A cysteine on a helix, flanked by acidic side chains, marks this site on a HicB-like antitoxin domain protein from Acidobacteriota. The binder is an antibody Fv. All structures and binding effects here are computed, and none has been tested experimentally.

Target: MKSVRKNRNGRVRKPEVPVTIGKYTFNVIITPNDPDGYLVTCPALPGLVTQGDTLEEAREMAADALACHLESMIEDGLPIPDDLTFITPVSVKVA

Starting design: VH: EVQLQQSGPELEKPGASVKISCKASGYTFTNYHMNWVKQSNGKSLEWIGNIYPRRDKTSYNQKFKGRATLTVDKSSSTAYMQLKSLTSEDSAVYYCARSDGKGGDMDYWGQGTTLTVSS VL: DIQMTQSPASLSASVGETVTITCRASKNIGKALAWYQQKQGKSPQLLVYNADKLAEGVPSRFSGSGSGTQFSLKINSLQPEDFGSYYCQHSIGGRATFGGGTKLEIK

Computed backbone of the complex, before any changes:
């Protein structure tokens, strides 16, 4: 059964079924920031940007940002995109 | 329609405490951060902190840590900011503003609450 | 933590001119930057989010640009209703910091 979201201007009560069901997994990119810390971005969610002072904090901030981002998308009736990011190393020789 | 309705003007003495309310309507209160912002003399905007009601998580600007306390009443969709140990430097307009997790932009703002601290 | 330096602090321009306001972050914030307009006696209003996306109902003469540490708000063909104050703001790391503001006076 597909979940149907109605206009929040409201002739239909919000459903009592939880709006977030299941587990979502997204690839994030964590890179060193200048002068310090780690910047977090998410290719599948271009508006998601956060940071942490350590790599571990950056991972924690990524999880928090993903949760908030996805919860607000669901509230707004926006479809959750599939994460189609593929990350692979490529080695080349340069002459 | 999203609305943020703040409590009315406050007049306080130095050393007192104040608690400003912000009643939210038109959206699911627990799915968005509620921010508090100070504006002095109609000029600079200073972020005080925010609260995410779904996870009961607060973050504070270091300048206000220890003096400001952000709370929510989920049953009434109301956010509160308490500021203690008031000085004349706390005289300002205080705003509540909603933000989401998609970049933290504050898309809806309350009308502002004027606080006057006079000796 | 992350400082936002906004310039100029004040700006005077004529109706019909094009103006640009800039904002610099002390660290790379990607595109996590918003612009707000505040008219005298009113609450701030969101103009631009994610550096270059116009908020609902904002006229197309406004545009945002930039990423990383350098950002701009451009107002083409300035109108009388555009006077007021403009603020940039980041929200990275679950926090927020505003720029110092730019007062735009139309003359």
């Amino acid at each position: 059964m597909k979940s149907v979201r109605k206009n929040r201007n409201g002739r239909v009560r919000k459903p009592e079924v939880p709006v977030t069901i299941g587990k979502y997994t997204f690839n994030v990119i964590i890179t060193p920031n200048d002068p310090d810390g780690y910047l977090v971005t998410c290719p599948a969610l271009p508006g998601l940007v956060t940071q942490g002072d350590t790599l571990e904090e950056a991972r924690e901030m990524a999880a928090d940002a993903l949760a908030c981002h996805l919860e607000s998308m669901i509230e707004d009736g926006l479809p959750i995109p599939d994460d189609l990011t593929f990350i692979t190393p490529v080695s080349v020789k340069v002459a | 329609e999203v609305q943020l309705q703040q409590s009315g003007p406050e007049l306080e003495k130095p050393g007192a405490s104040v608690k400003i309310s912000c009643k939210a309507s038109g959206y699911t209160f627990t799915n968005y951060h509620m921010n508090w912002v100070k504006q002095s003399n109609g000029k600079s905007l200073e972020w005080i902190g925010n609260i995410y009601p779904r996870r009961d998580k607060t973050s504070y600007n270091q300048k206000f840590k220890g003096r400001a306390t952000l709370t929510v009443d989920k049953s009434s969709s109301t956010a509160y900011m308490q500021l203690k140990s008031l000085t004349s430097e706390d005289s300002a307009v205080y705003y509540c503003a909603r933000s989401d997790g998609k970049g933290g932009d504050m898309d809806y703002w309350g009308q502002g609450t004027t606080l006057t601290v006079s000796s | 933590d992350i400082q936002m330096t906004q310039s100029p602090a004040s700006l005077s321009a004529s109706v019909g001119e094009t103006v640009t306001i800039t904002c610099r972050a002390s660290k790379n914030i990607g595109k996590a930057l918003a612009w707000y307009q505040q008219k005298q006696g009113k609450s701030p209003q969101l103009l631009v989010y994610n550096a270059d996306k116009l908020a609902e109902g904002v006229p197309s003469r406004f545009s945002g640009s930039g990423s990383g540490t350098q950002f701009s708000l451009k107002i083409n063909s300035l109108q009388p209703e555009d006077f007021g104050s403009y603020y940039c703001q980041h929200s990275i790391g679950g926090r927020a910091t505003f720029g110092g503001g730019t007062k735009l006076e139309i003359k």

Binder residues are labelled HC (heavy chain) or LC (light chain) and numbered sequentially along each chain; unlabelled residues are the target's. Initially, the HC covers the helix around Cys68, while the LC meets the Val49 to Gln51 strand and the Asn33 to Asp36 loop.

## Step 1: HC N31S

HC Asn31, in CDR-H1, only grazes Glu71 and Glu75. Predicted binding after N31S is improved, and the variant becomes the incumbent, the best design so far. The serine packs against Glu75 and hydrogen-bonds to it, suggesting that the shorter side chain places its donor better.

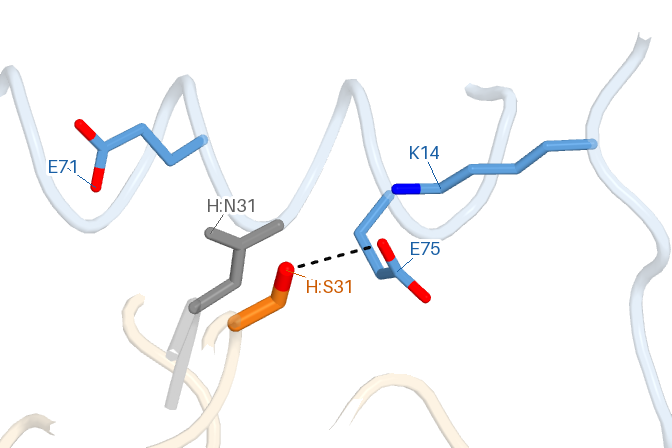
HC N31S near Glu71 and Glu75, with the old side chain gray, the new one orange and target residues blue. Here and below, any dashes link polar atoms that lie close in one sampled model; the text goes by what most predictions agree on, which may be fewer bonds.

## Step 2: LC I92H

LC Ile92, in CDR-L3, lies against Val49, Thr50 and Gln51. Should I92H be made, recognition is expected to deteriorate, so isoleucine stays. Histidine touches the same residues, but the pose shifts and HC Arg55 loses a salt bridge to Asp64. A flat, polar ring may suit this strand less than an aliphatic group.

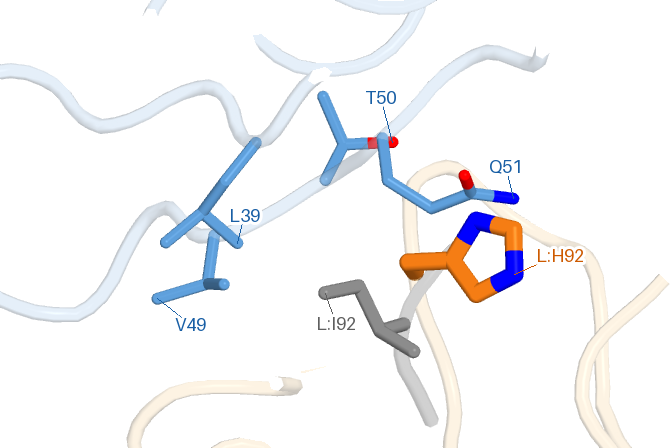
LC I92H beside Val49, Thr50 and Gln51.

## Step 3: LC G30A

LC Gly30, in CDR-L1, scarcely reaches Val49. Following G30A, the antibody is predicted to bind more tightly, and the mutation is kept. The added methyl rests on Val49, probably filling a small hydrophobic gap.

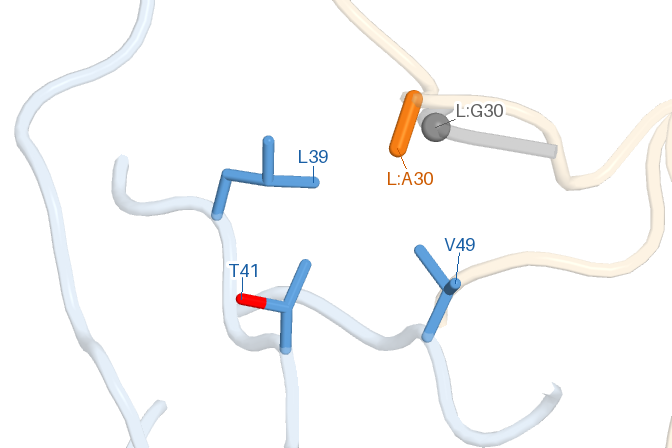
LC G30A with Leu39, Thr41 and Val49.

## Step 4: HC G101L/M106L

In CDR-H3, HC Gly101 skims Ala65, Cys68, His69 and Ser72, while HC Met106 has no lasting target contact. The modelled G101L/M106L variant performs worse than the incumbent and is dropped. HC Leu101 packs against Cys68 and Ser72, but HC Tyr52 loses Cys68, HC Lys102 loses Met73, and HC Thr28 loses its hydrogen bond to Glu75. This step alone cannot apportion the blame.

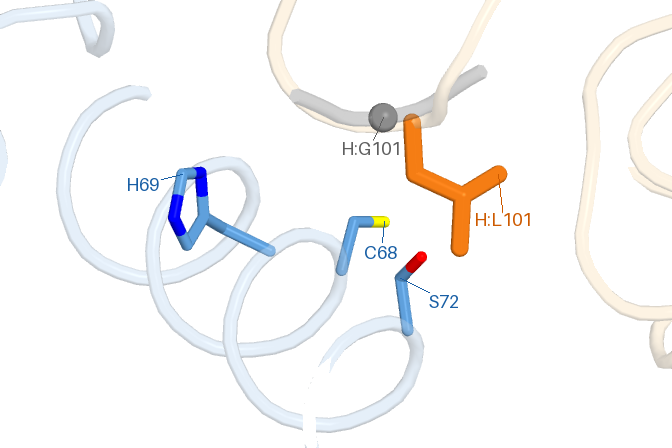
HC G101L with Cys68, His69 and Ser72.

## Step 5: HC S99A

HC Ser99, in CDR-H3, makes no consistent contact with the target. Computed binding after S99A is essentially unchanged, and the incumbent stands. Alanine makes none either, which may explain the indifference, although the HC Lys102 backbone gains a hydrogen bond to His69.

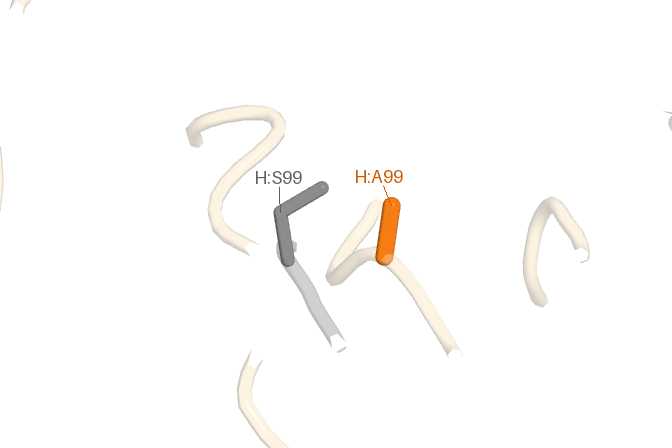
HC S99A, with no target residue close enough to draw.

## Step 6: HC G101L

HC Gly101, lightly touching the helix, now changes alone. With G101L, recognition is predicted to deteriorate, so glycine remains. Leucine again meets Cys68 and Ser72, while HC Tyr52 loses Cys68 and HC Thr28 loses Glu75. The leucine is thus unfavorable by itself, perhaps because its bulk displaces neighbors or the loop needs glycine's flexibility.

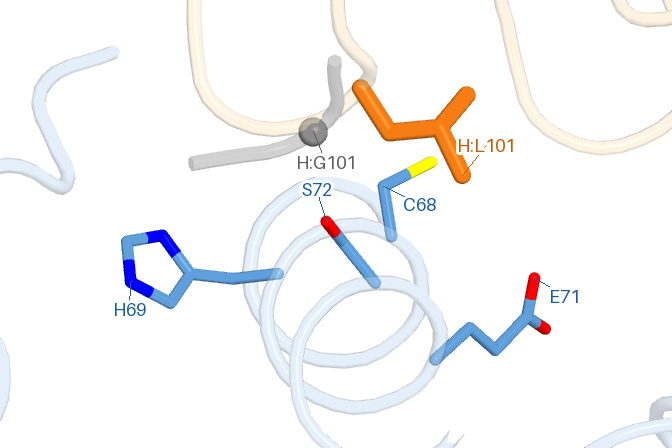
HC G101L with Cys68, His69, Glu71 and Ser72.

## Step 7: LC G94S

LC Gly94, in CDR-L3, brushes Thr50 and Met61. Following G94S, the antibody is expected to bind about as tightly as the incumbent, which is retained. Serine only grazes Met61 and Asp64, apparently finding no firm partner for its hydroxyl.

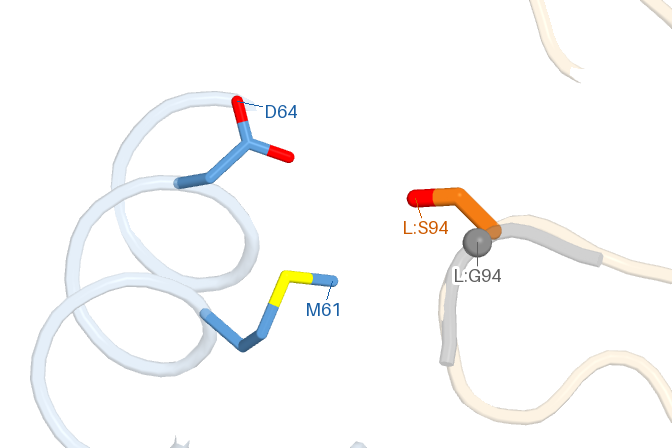
LC G94S near Met61 and Asp64.

## Step 8: HC G101L/K102G

HC Gly101 skims the helix; its neighbor HC Lys102 packs against His69 and Met73, hydrogen-bonds to Ser72 and forms a salt bridge with Asp76. The G101L/K102G variant is predicted to perform worse than the incumbent and is set aside. The pose shifts, leaving the leucine faintly touching Ala65 and the new glycine His69. Removing the adjacent side chain does not appear to rescue leucine, and it sacrifices a charge pair.

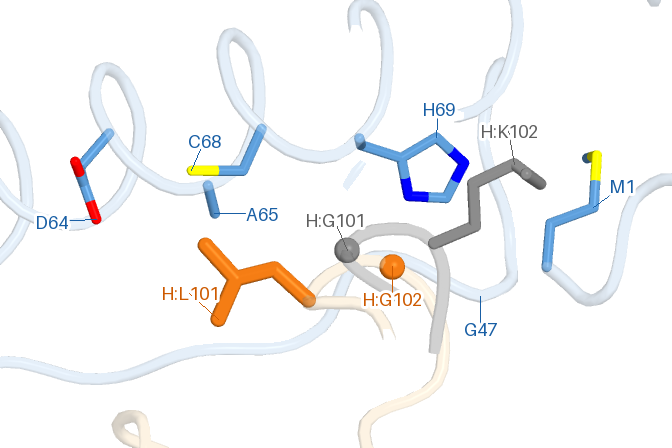
HC G101L/K102G near Ala65, Cys68 and His69, with the old binder laid onto the new pose.

## Step 9: HC T28I/LC I92V

HC Thr28, in CDR-H1, packs against and hydrogen-bonds to Glu75; LC Ile92 covers Val49 to Gln51. Predicted binding after both mutations is about the same, and neither is adopted here. HC Ile28 keeps only the packing, while LC Val92 preserves the strand contacts. LC Gly93 gains a backbone-to-backbone hydrogen bond with Val49, but HC Lys102 loses its bonds to Ser72 and Asp76. Gains and losses may cancel.

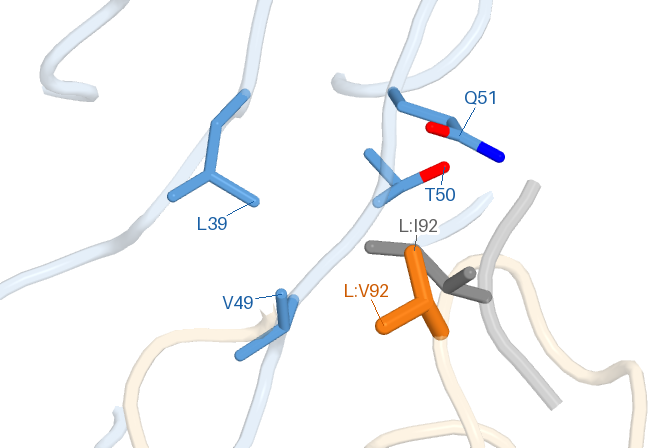
LC I92V beside Val49, Thr50 and Gln51.

## Step 10: HC Y52W

HC Tyr52, in CDR-H2, rests on Cys68 and hydrogen-bonds to Glu71. Should Y52W be made, recognition is expected to weaken, so tyrosine stays. Tryptophan retains Cys68 but not the Glu71 bond, and HC Ser31 loses its bond to Glu75. The tyrosine hydroxyl probably matters more than extra ring area.

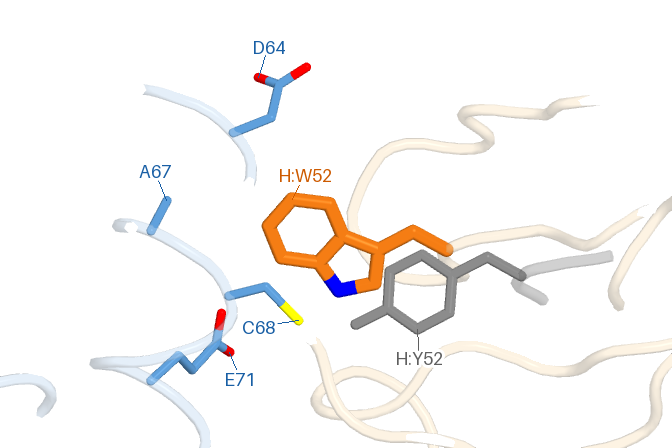
HC Y52W with Asp64, Ala67, Cys68 and Glu71.

## Step 11: HC H33W/LC I92V

HC His33, in CDR-H1, packs against Cys68, and LC Ile92 against the strand. Following these mutations, the antibody is predicted to bind more tightly, and both are carried forward. Valine holds the strand contacts, while tryptophan merely brushes Cys68. New hydrogen bonds join HC Tyr52 to the Cys68 backbone and the HC Gly101 backbone to Ser72, though HC Ser31 and HC Lys102 lose theirs to Glu75 and Ser72, respectively. The benefit may be indirect, and neither mutation is tested alone.

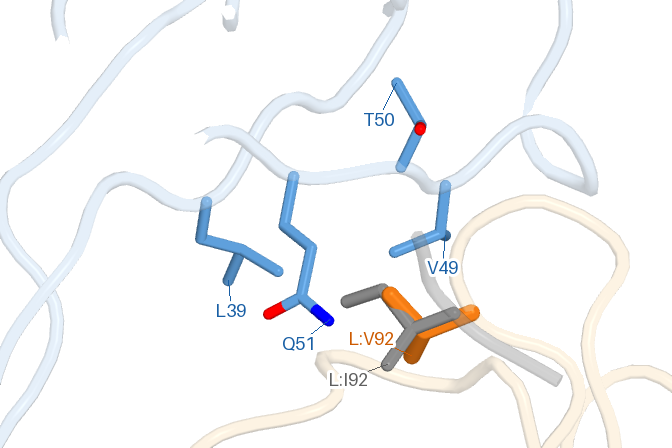
LC I92V with Leu39, Val49, Thr50 and Gln51.

## Step 12: HC G101L

In the new incumbent, HC Gly101 bonds to Ser72 through its backbone. The modelled G101L variant performs worse and is discarded. Packing replaces that bond, the pose shifts, and contacts with Glu75 and His69 are lost. Again, there seems to be too little room for leucine.

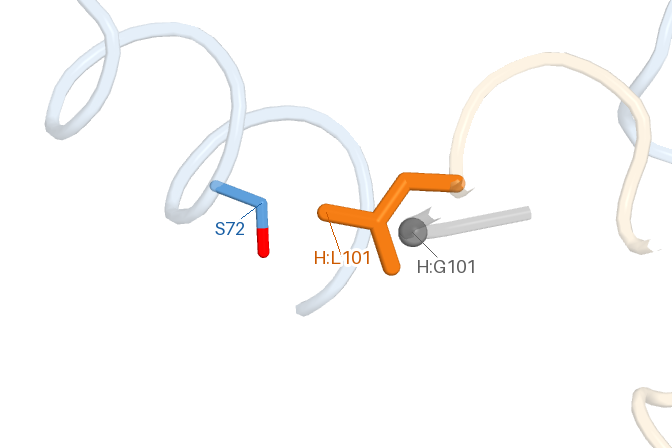
HC G101L beside Ser72, with the old binder laid onto the new pose.

## Step 13: HC Y27N

HC Tyr27, in CDR-H1, has no persistent target contact. Computed binding after Y27N is improved, and the mutation joins the incumbent. Asparagine has none either, but HC Ser31 and HC Arg55 now pack against Glu71. Direct contacts do not explain the gain; the loop may settle differently.

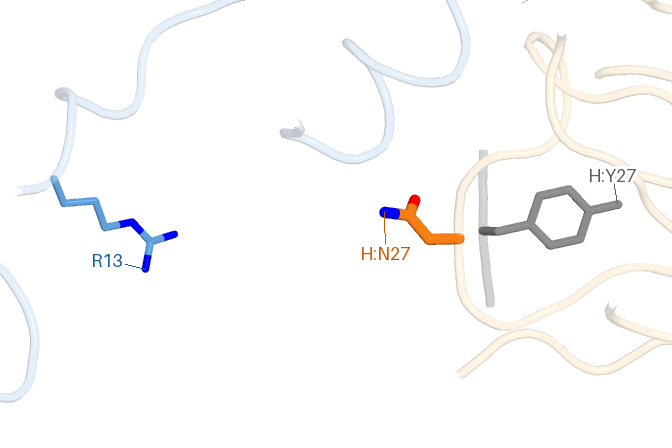
HC Y27N with Arg13.

## Step 14: LC A32I

LC Ala32, in CDR-L1, sits against Val49. Should A32I be made, recognition is predicted to deteriorate sharply, so alanine stays. Isoleucine reaches Gly47 as well as Val49, but LC Lys27 loses its packing against Asn33, and LC Asn28 against Leu39. The larger side chain plausibly props the loop away from the target.

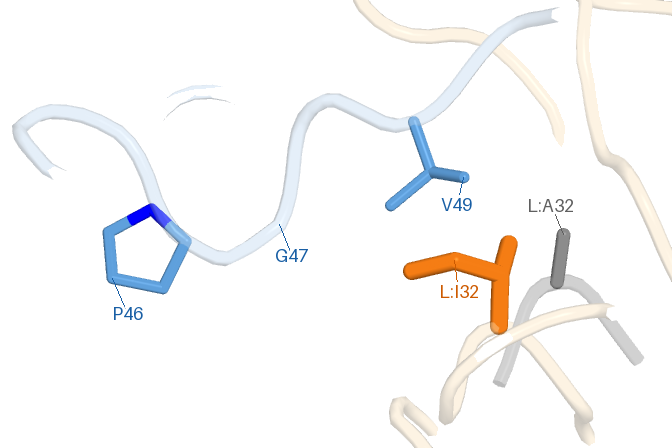
LC A32I with Pro46, Gly47 and Val49.

## Step 15: HC R55Y/LC N50I

HC Arg55, in CDR-H2, packs against Glu71 and forms a salt bridge with it; LC Asn50, in CDR-L2, grazes Pro46 and Gly47. The double variant is predicted to perform far worse than the incumbent and is rejected. Tyrosine touches and hydrogen-bonds to Glu71, and isoleucine packs against Gly47, but HC Tyr32, HC Tyr52 and HC Lys57 lose helix contacts. The missing charge is a plausible cause, though either mutation could be responsible.

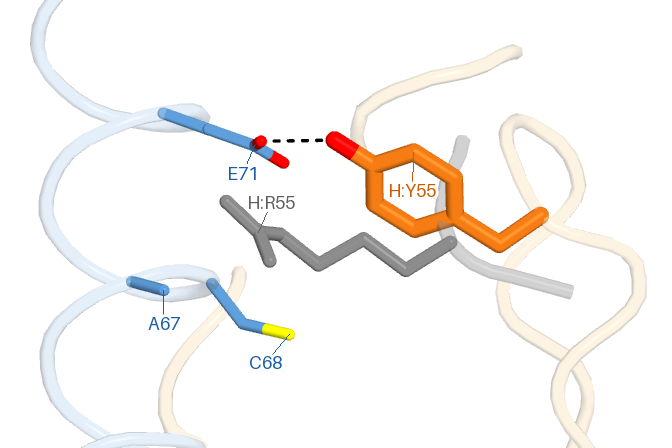
HC R55Y with Ala67, Cys68 and Glu71.

## The resulting design

The best design carries HC Y27N/N31S/H33W and LC G30A/I92V. It is predicted to bind far better than the start, with a confidently modelled interface.

Final design: VH: EVQLQQSGPELEKPGASVKISCKASGNTFTSYWMNWVKQSNGKSLEWIGNIYPRRDKTSYNQKFKGRATLTVDKSSSTAYMQLKSLTSEDSAVYYCARSDGKGGDMDYWGQGTTLTVSS VL: DIQMTQSPASLSASVGETVTITCRASKNIAKALAWYQQKQGKSPQLLVYNADKLAEGVPSRFSGSGSGTQFSLKINSLQPEDFGSYYCQHSVGGRATFGGGTKLEIK

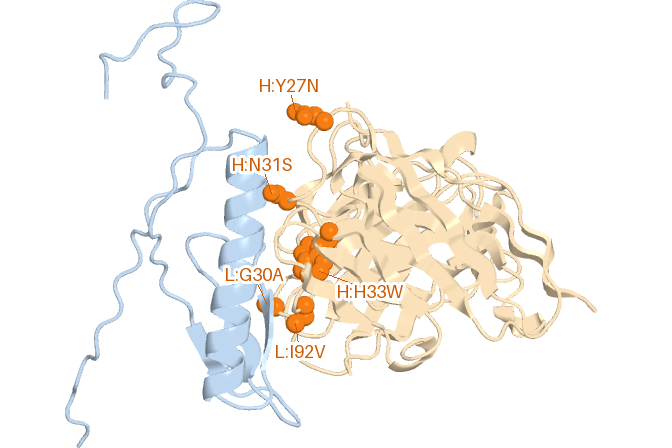
The final complex, with the target pale blue, the binder pale orange and the mutated side chains as orange spheres.

## What the target wants

Along the acidic helix, the predictions favor positive charges and hydroxyls: HC Arg54 and HC Arg55 at Glu71, HC Lys57 at Asp64, HC Tyr32 at Asp76, and HC Tyr52 spanning Cys68 and Glu71. They also prefer the small HC Ser31 to asparagine, and HC Gly101, whose backbone bonds to Ser72, to leucine.

Around Val49, they favor compact aliphatic side chains: LC Ala30, LC Ala32, and valine or isoleucine at LC 92. LC Gly93 pairs with the strand backbone, while LC Lys27 and LC Asn28 hold the nearby loop.

The models argue against leucine at HC 101, tryptophan at HC 52 and histidine at LC 92, and most strongly against isoleucine at LC 32 and the HC R55Y/LC N50I pair. Extra packing at one position is a poor trade when it costs the contacts around it.